Side-chain edits in a minibinder against a Bacteroidota VOC domain protein

A phenylalanine on a strand of the target, a VOC domain-containing protein from Bacteroidota, marked the binding site, where it lay among nonpolar side chains bordered by charged ones.

Target sequence: MENRLQFHHVGTLVDNMDDAIKHYSELFGPDNISPVIAIGSQNVNVCFVKMADESFIELVESCSEDSVVARLVKKRVTYYHIGYKVDNITATVSELEQMDYRPMEYFYSEAFEGKRCIFLFSPDTHLIELIEK

Starting binder, 78 residues: MMTQNEFIDLLKRKIRDGKKELEENFDIDGNPRARELYEEGKAILAELEEVYRRNEPNADRVYMYARSVILRMRAALA

Here is the predicted structure of the unmutated complex.
């Protein structure tokens, strides 16, 4: 692909954000845990665990039965998606569509200073997120 | 480029195939986990049909759950 995907995070569903933060604080140290941020359009809370060089584990907690992940959490799904930063999100979406990726709806994320984000399904049902730099 | 209807058809096909394989590999009435997955497959097919029929513009919750059903069927059959 001409547009590069810069790895940013692995999205991981958690049953309880407070418990997950305690665990990851012990594992990675409390200085590497972000504040909890609510993502209104997705009805989730997120928290980033810094690993190295701008790479993160994104802890995702469902806020309501209306969240995009509520039924996944009920079924004990854990690994959710991989997130990438991109310079040109619309061009990157177009290239992925040519590879039979199915884009979902754009949203703006409080976790990324209101930057534009989008999830895509691969033909093999892998889930990725693009985040506009 | 895949349209929304083509994507729905792809998801439906993967779910139908998974349901058929569950029937072929399990006694659905005697295996609670396989029965639950089979019934989930029936339910999400109905939801996908409703998305198609209404041409819903924001069906991400349905697609996310459909993916989960497909993957869990594959895991049960592995």
């Amino acid at each position: 692909m001409e547009n590069r995907l810069q790895f940013h995070h692995v999205g991981t569903l958690v049953d309880n954000m407070d418990d997950a933060i305690k665990h990851y604080s012990e594992l990675f140290g409390p200085d590497n845990i972000s504040p909890v941020i609510a993502i209104g359009s997705q009805n989730v809370n997120v928290c980033f665990v810094k690993m190295a060089d701008e790479s993160f584990i994104e802890l995702v907690e469902s806020c309501s039965e209306d969240s995009v992940v509520a039924r996944l959490v009920k079924k004990r799904v854990t690994y959710y998606h991989i997130g990438y930063k991109v310079d040109n999100i619309t061009a990157t979406v177009s290239e992925l569509e040519q590879m039979d990726y199915r884009p979902m709806e754009y949203f703006y994320s409080e976790a990324f200073e209101g930057k534009r984000c989008i999830f895509l399904f691969s033909p093999d049902t892998h889930l990725i997120e693009l985040i506009e730099k | 480029m895949m349209t929304q209807n083509e994507f729905i058809d792809l998801l439906k096909r993967k779910i139908r195939d998974g349901k058929k394989e569950l029937e072929e590999n399990f006694d659905i009435d005697g295996n609670p986990r396989a029965r639950e997955l089979y019934e989930e497959g029936k339910a999400i097919l109905a939801e996908l049909e409703e998305v198609y029929r209404r041409n819903e513009p924001n069906a991400d919750r349905v697609y996310m759950y459909a993916r989960s059903v497909i993957l869990r069927m594959r895991a049960a059959l592995a």

All structures and binding effects described here were computed, and none was measured. That phenylalanine, target Phe121, initially met binder Phe7 from helix 1 and Tyr63, Met64 and Arg67 from helix 3. Glutamates on binder helix 2 formed salt bridges with target Arg71 and Lys75. At each step a script edited the best binder so far, called the parent.

Step 1. Binder methionine 1, resting on target Glu97, was changed to glycine, and leucine 71, grazing target Thr125 from helix 3, to glutamine. The variant came out ahead in the prediction and became the parent. Gly1 only brushed Glu97, Gln71 hydrogen-bonded to the backbone of target Pro123, and binder Lys14 traded Thr125 for a salt bridge with target Asp124. An amide may have suited this loop better than leucine, although neither edit was tested alone.

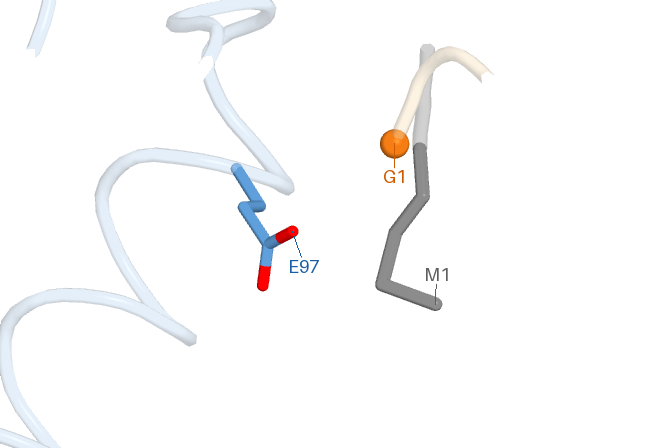
Methionine 1 to glycine beside target Glu97, with the old side chain gray, the new residue orange and the target blue. Throughout, dashed lines are the polar contacts of just the one model drawn; the text goes by what most predictions agree on, which may be fewer bonds.

Step 2. Glutamate 47 was changed to aspartate, arginine 72 to alanine and arginine 74 to tryptophan. Glu47 and Arg74 had formed salt bridges with target Arg71 and Asp124, respectively, while Arg72 lay against target Lys75. The result was a predicted loss. The binder shifted and both bridges disappeared, plausibly because aspartate was too short and tryptophan uncharged.

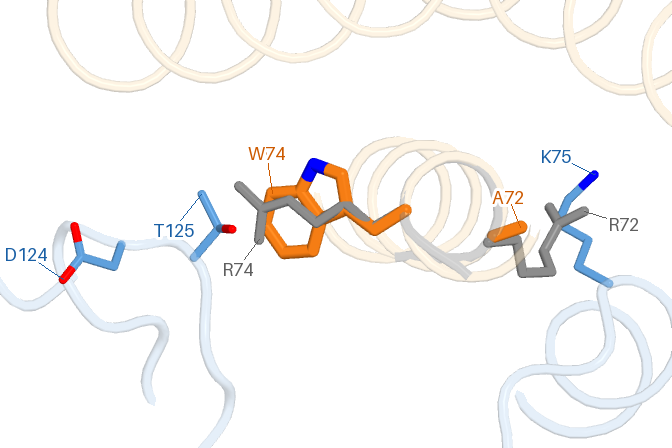
Arginine 74 to tryptophan and arginine 72 to alanine near target Lys75, Asp124 and Thr125, with the parent laid onto the new pose.

Step 3. In helix 3, valine 62, just reaching target Arg71, went to aspartate, and methionine 64, nestled against target Tyr80, Met104, Phe119 and Leu127, to isoleucine. The variant was far inferior by the score and could not be placed reliably. Branched isoleucine may have fitted the nonpolar patch poorly, or aspartate may have unsettled the helix.

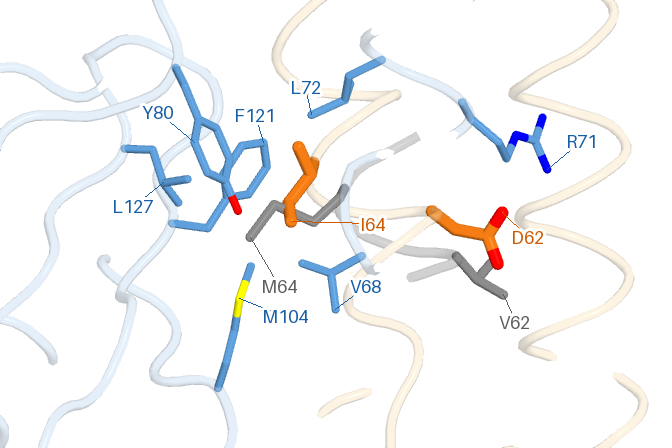
Methionine 64 to isoleucine and valine 62 to aspartate, with target Arg71, Tyr80, Met104 and Leu127.

Step 4. Asparagine 58, a loop residue lying against target Glu105, was changed to glutamine. The prediction was essentially unchanged, and the parent stayed. The longer amide kept the same contact.

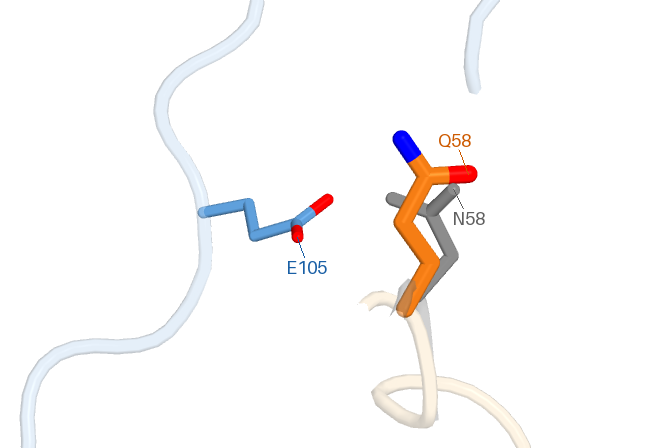
Asparagine 58 to glutamine beside target Glu105.

Step 5. Alanine 46 in helix 2, which had no lasting contact with the target, was changed to lysine. The variant was about level by the score and was not kept. Lysine likewise found no partner, which probably explained the indifference.

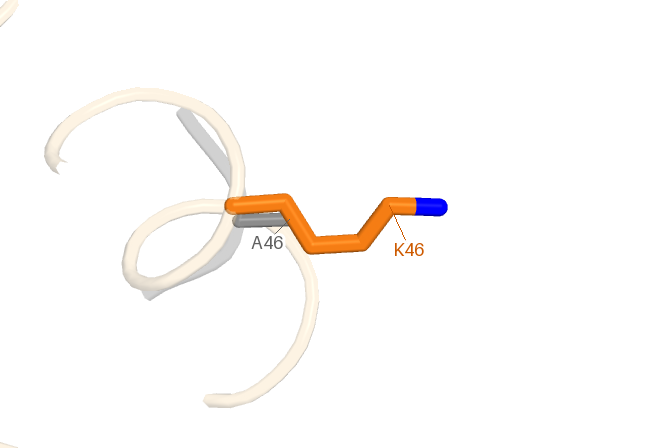
Alanine 46 to lysine, with no target residue near enough to draw.

Step 6. Glutamine 4 went to phenylalanine, tyrosine 65 to phenylalanine and arginine 67 to alanine. Gln4 had brushed target Arg102, Tyr65 had leaned on target Arg71, and Arg67 had touched target Phe121 and Leu127 while hydrogen-bonding to the Thr125 backbone. A predicted gain made this the parent. Phe4 remained peripheral and Ala67 made only light contact, but Phe65 reached target Leu72 and Lys75 as well as Arg71. Binder Pro57 and Asn58 gained hydrogen bonds to target Arg102 and Glu105, respectively. Losing the hydroxyl may have seated ring 65 better, though the edits' contributions were not separated.

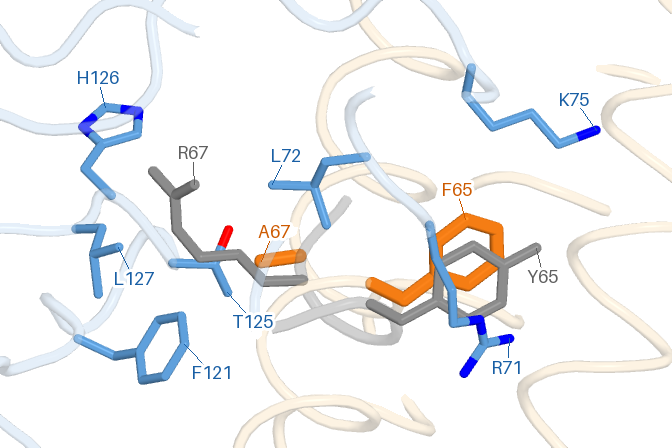
Arginine 67 to alanine and tyrosine 65 to phenylalanine, with target Arg71, Leu72, Lys75, Phe121 and Thr125.

Step 7. Glutamate 40 was changed to methionine, arginine 61 to glutamine and arginine 74 to tyrosine. Glu40 had paired with target Lys75, while the arginines had hydrogen-bonded to the target backbone, Arg61 at Glu65 and Ser67, and Arg74 at Asp124. The variant came out far behind in the prediction, with no dependable placement. Removing several polar anchors together was a likely cause.

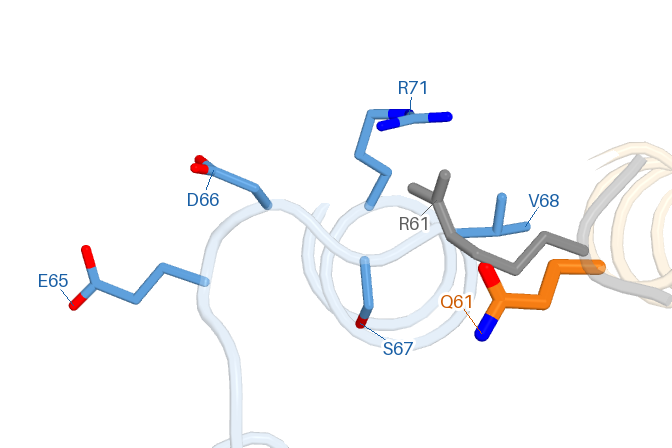
Arginine 61 to glutamine beside target Glu65, Ser67, Val68 and Arg71.

Step 8. Phenylalanine 7, set against target Arg102 and Phe121, was changed to methionine. This was inferior by the score. Methionine touched both residues, but the hydrogen bonds of binder Pro57 and Asn58 were lost. A flat, rigid ring probably braced this region better than a flexible chain.

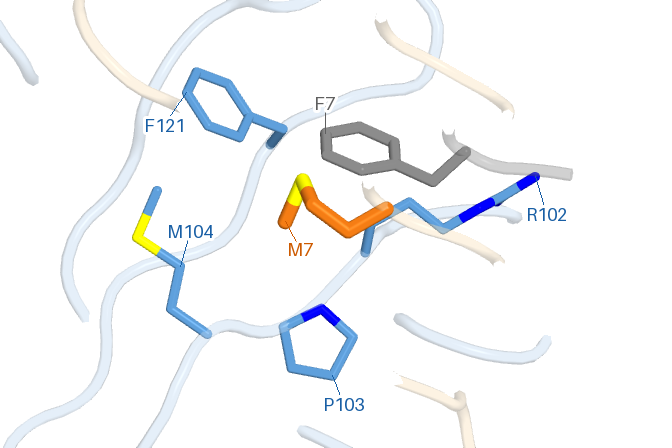
Phenylalanine 7 to methionine, with target Arg102, Met104 and Phe121.

Step 9. Leucine 10 went to threonine, serine 68 to aspartate and glutamine 71 to phenylalanine. Leu10 had rested on target Pro123, Ser68 had skimmed target Leu72 and Val77, and Gln71 had hydrogen-bonded to target Asp124 and Thr125. A large predicted loss followed, and the binder's position became uncertain. A charge beside nonpolar residues and the removal of the amide could each have contributed.

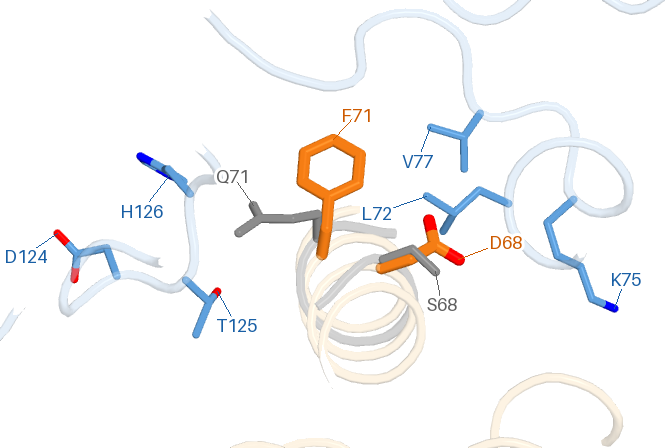
Serine 68 to aspartate and glutamine 71 to phenylalanine, with target Leu72, Val77, Asp124 and Thr125.

Step 10. Methionine 2, which touched target Asp100 and made a backbone hydrogen bond to target Arg102, was changed to isoleucine. The prediction hardly moved, and the parent was retained. Ile2 lay against Arg102 instead, apparently an even exchange.

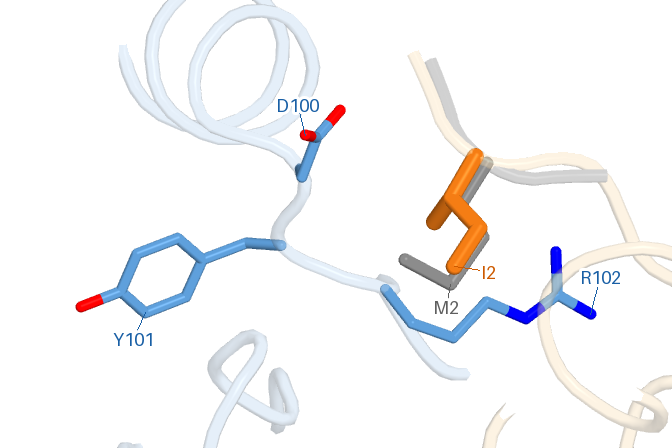
Methionine 2 to isoleucine near target Asp100, Tyr101 and Arg102.

Step 11. Proline 57, whose backbone bonded to target Arg102, went to glutamate, and arginine 61, which lay across target Val68 and Arg71 while bonding to the adjoining loop, to serine. The variant was far inferior by the score, and no trustworthy complex emerged. As in step 7, losing arginine's reach was a plausible cause, though replacing proline may also have loosened the binder's loop.

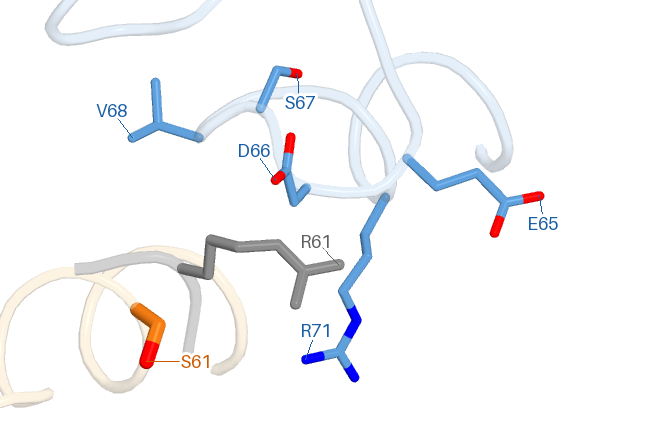
Arginine 61 to serine near target Glu65, Ser67 and Arg71, with the variant laid onto the parent's pose.

Step 12. Leucine 10 was changed to serine, tyrosine 63 to phenylalanine and methionine 64 to alanine. On the target, Leu10 had covered Pro123, Tyr63 had met Met104 and Phe121, and Met64 had touched Val68, Tyr80 and Phe121. The predicted loss was large, leaving the binding mode unresolved. Shrinking two nonpolar side chains probably removed too much packing.

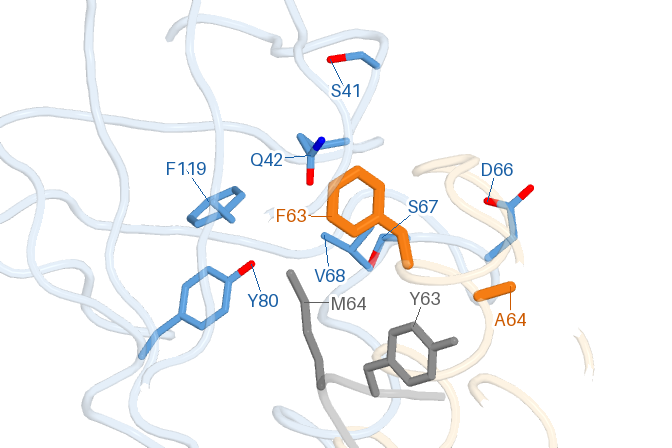
Tyrosine 63 to phenylalanine and methionine 64 to alanine, laid onto the parent's pose, with target Val68, Tyr80 and Phe119.

Step 13. Phenylalanine 7, on target Arg102 and Phe121, went to leucine, and asparagine 58, hydrogen-bonded to target Glu105, to lysine. The pair fell far behind in the prediction and gave no reliable arrangement. This agreed with the preference for a ring suggested by step 8, although lysine may have shared the blame.

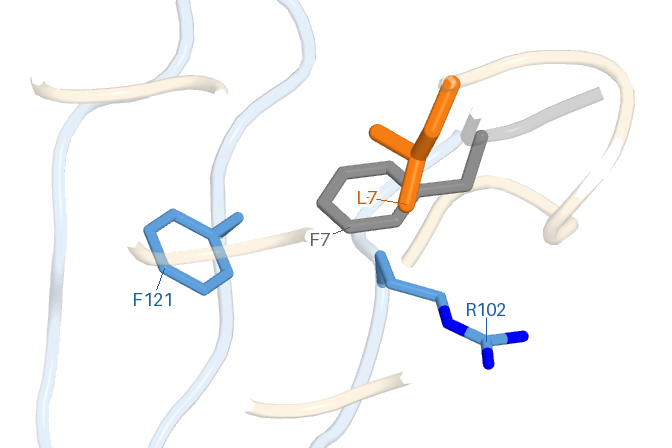
Phenylalanine 7 to leucine, laid onto the parent's pose, beside target Arg102 and Phe121.

Step 14. Lysine 14 in helix 1, paired with target Asp124 and touching Thr125, was changed to methionine, and phenylalanine 65, against target Arg71, Leu72 and Lys75, back to tyrosine. By the score, the variant was far inferior. Met14 kept only Thr125, Tyr65 kept only Arg71, and binder Arg61 let go of target Glu65 and Arg71. The missing charge, the restored hydroxyl or both may have been responsible.

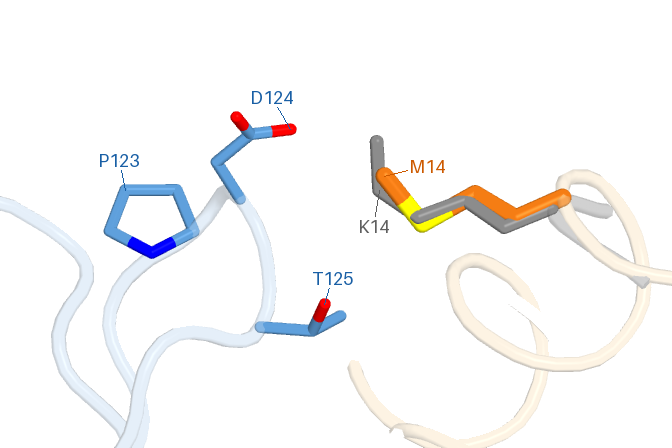
Lysine 14 to methionine beside target Pro123, Asp124 and Thr125.

Step 15. Aspartate 60 in helix 3, which touched target Met104, was changed to phenylalanine. This brought a large predicted gain and was carried forward. The ring contacted target Val68, Met104, Phe119, Phe121 and Leu127, and binder Met64 reached target Leu72, although binder Lys14 lost its salt bridge. Phenylalanine probably filled a nonpolar hollow that had poorly suited a small, charged side chain.

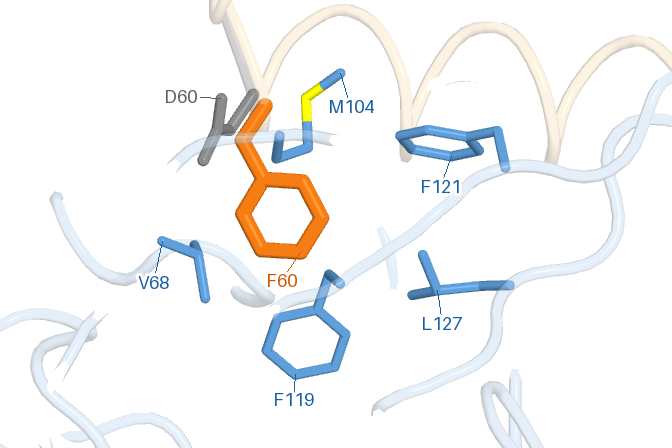
Aspartate 60 to phenylalanine, with target Val68, Met104, Phe119, Phe121 and Leu127.

Step 16. Methionine 2 went to isoleucine, asparagine 58 to glutamine and methionine 64 to leucine. On the target, Met2 had engaged Asp100 and Arg102, Asn58 had bonded to Glu105, and Met64 had spanned Val68, Leu72, Tyr80, Phe121 and Leu127. The variant came out far behind in the prediction. Gln58 left Glu105, and both Leu64 and binder Phe60 lost Val68. The first two edits had been neutral singly, which cast suspicion on branched leucine, but those tests had used earlier parents.

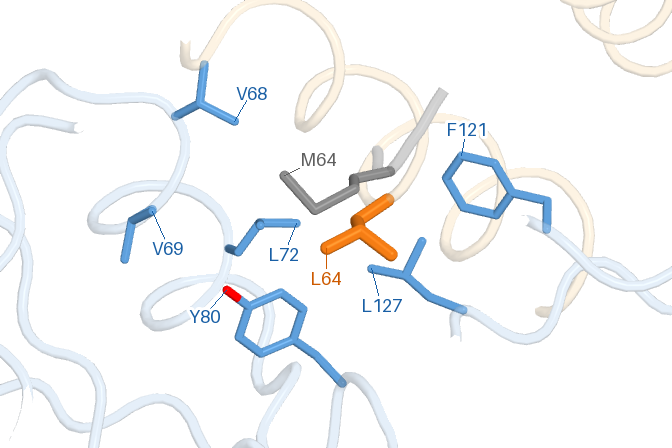
Methionine 64 to leucine, with target Val68, Leu72, Tyr80, Phe121 and Leu127.

The best design arose in step 15 and was far superior to the start by the score, with a confidently predicted interface. It carried Gly1 and Gln71 from step 1, Phe4, Phe65 and Ala67 from step 6, and Phe60.

Final binder: GMTFNEFIDLLKRKIRDGKKELEENFDIDGNPRARELYEEGKAILAELEEVYRRNEPNAFRVYMFAASVIQRMRAALA

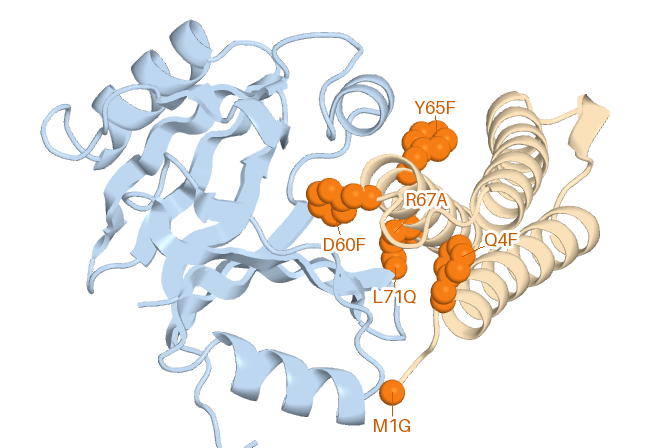
The final complex, with the target pale blue, the binder pale orange and side chains differing from the start as orange spheres.

Overall, the predictions favored nonpolar coverage of the surface around target Phe121. Single edits supported phenylalanine at binder positions 60 and 7. Combined edits suggested, less firmly, flexible methionine at 64, leucine at 10 and phenylalanine at 65, alongside the retained Tyr63. At the rim, the favored binder offered hydrogen bonds from Arg61 and Gln71 to target loops, and helix 2 glutamates to target Arg71 and Lys75. Binder positions 2, 46 and 58 each tolerated a lone edit without benefit. The predictions disfavored variants that removed the ring at 7, shortened or branched residue 64, put aspartate at 62 or 68, or stripped several polar anchors at once.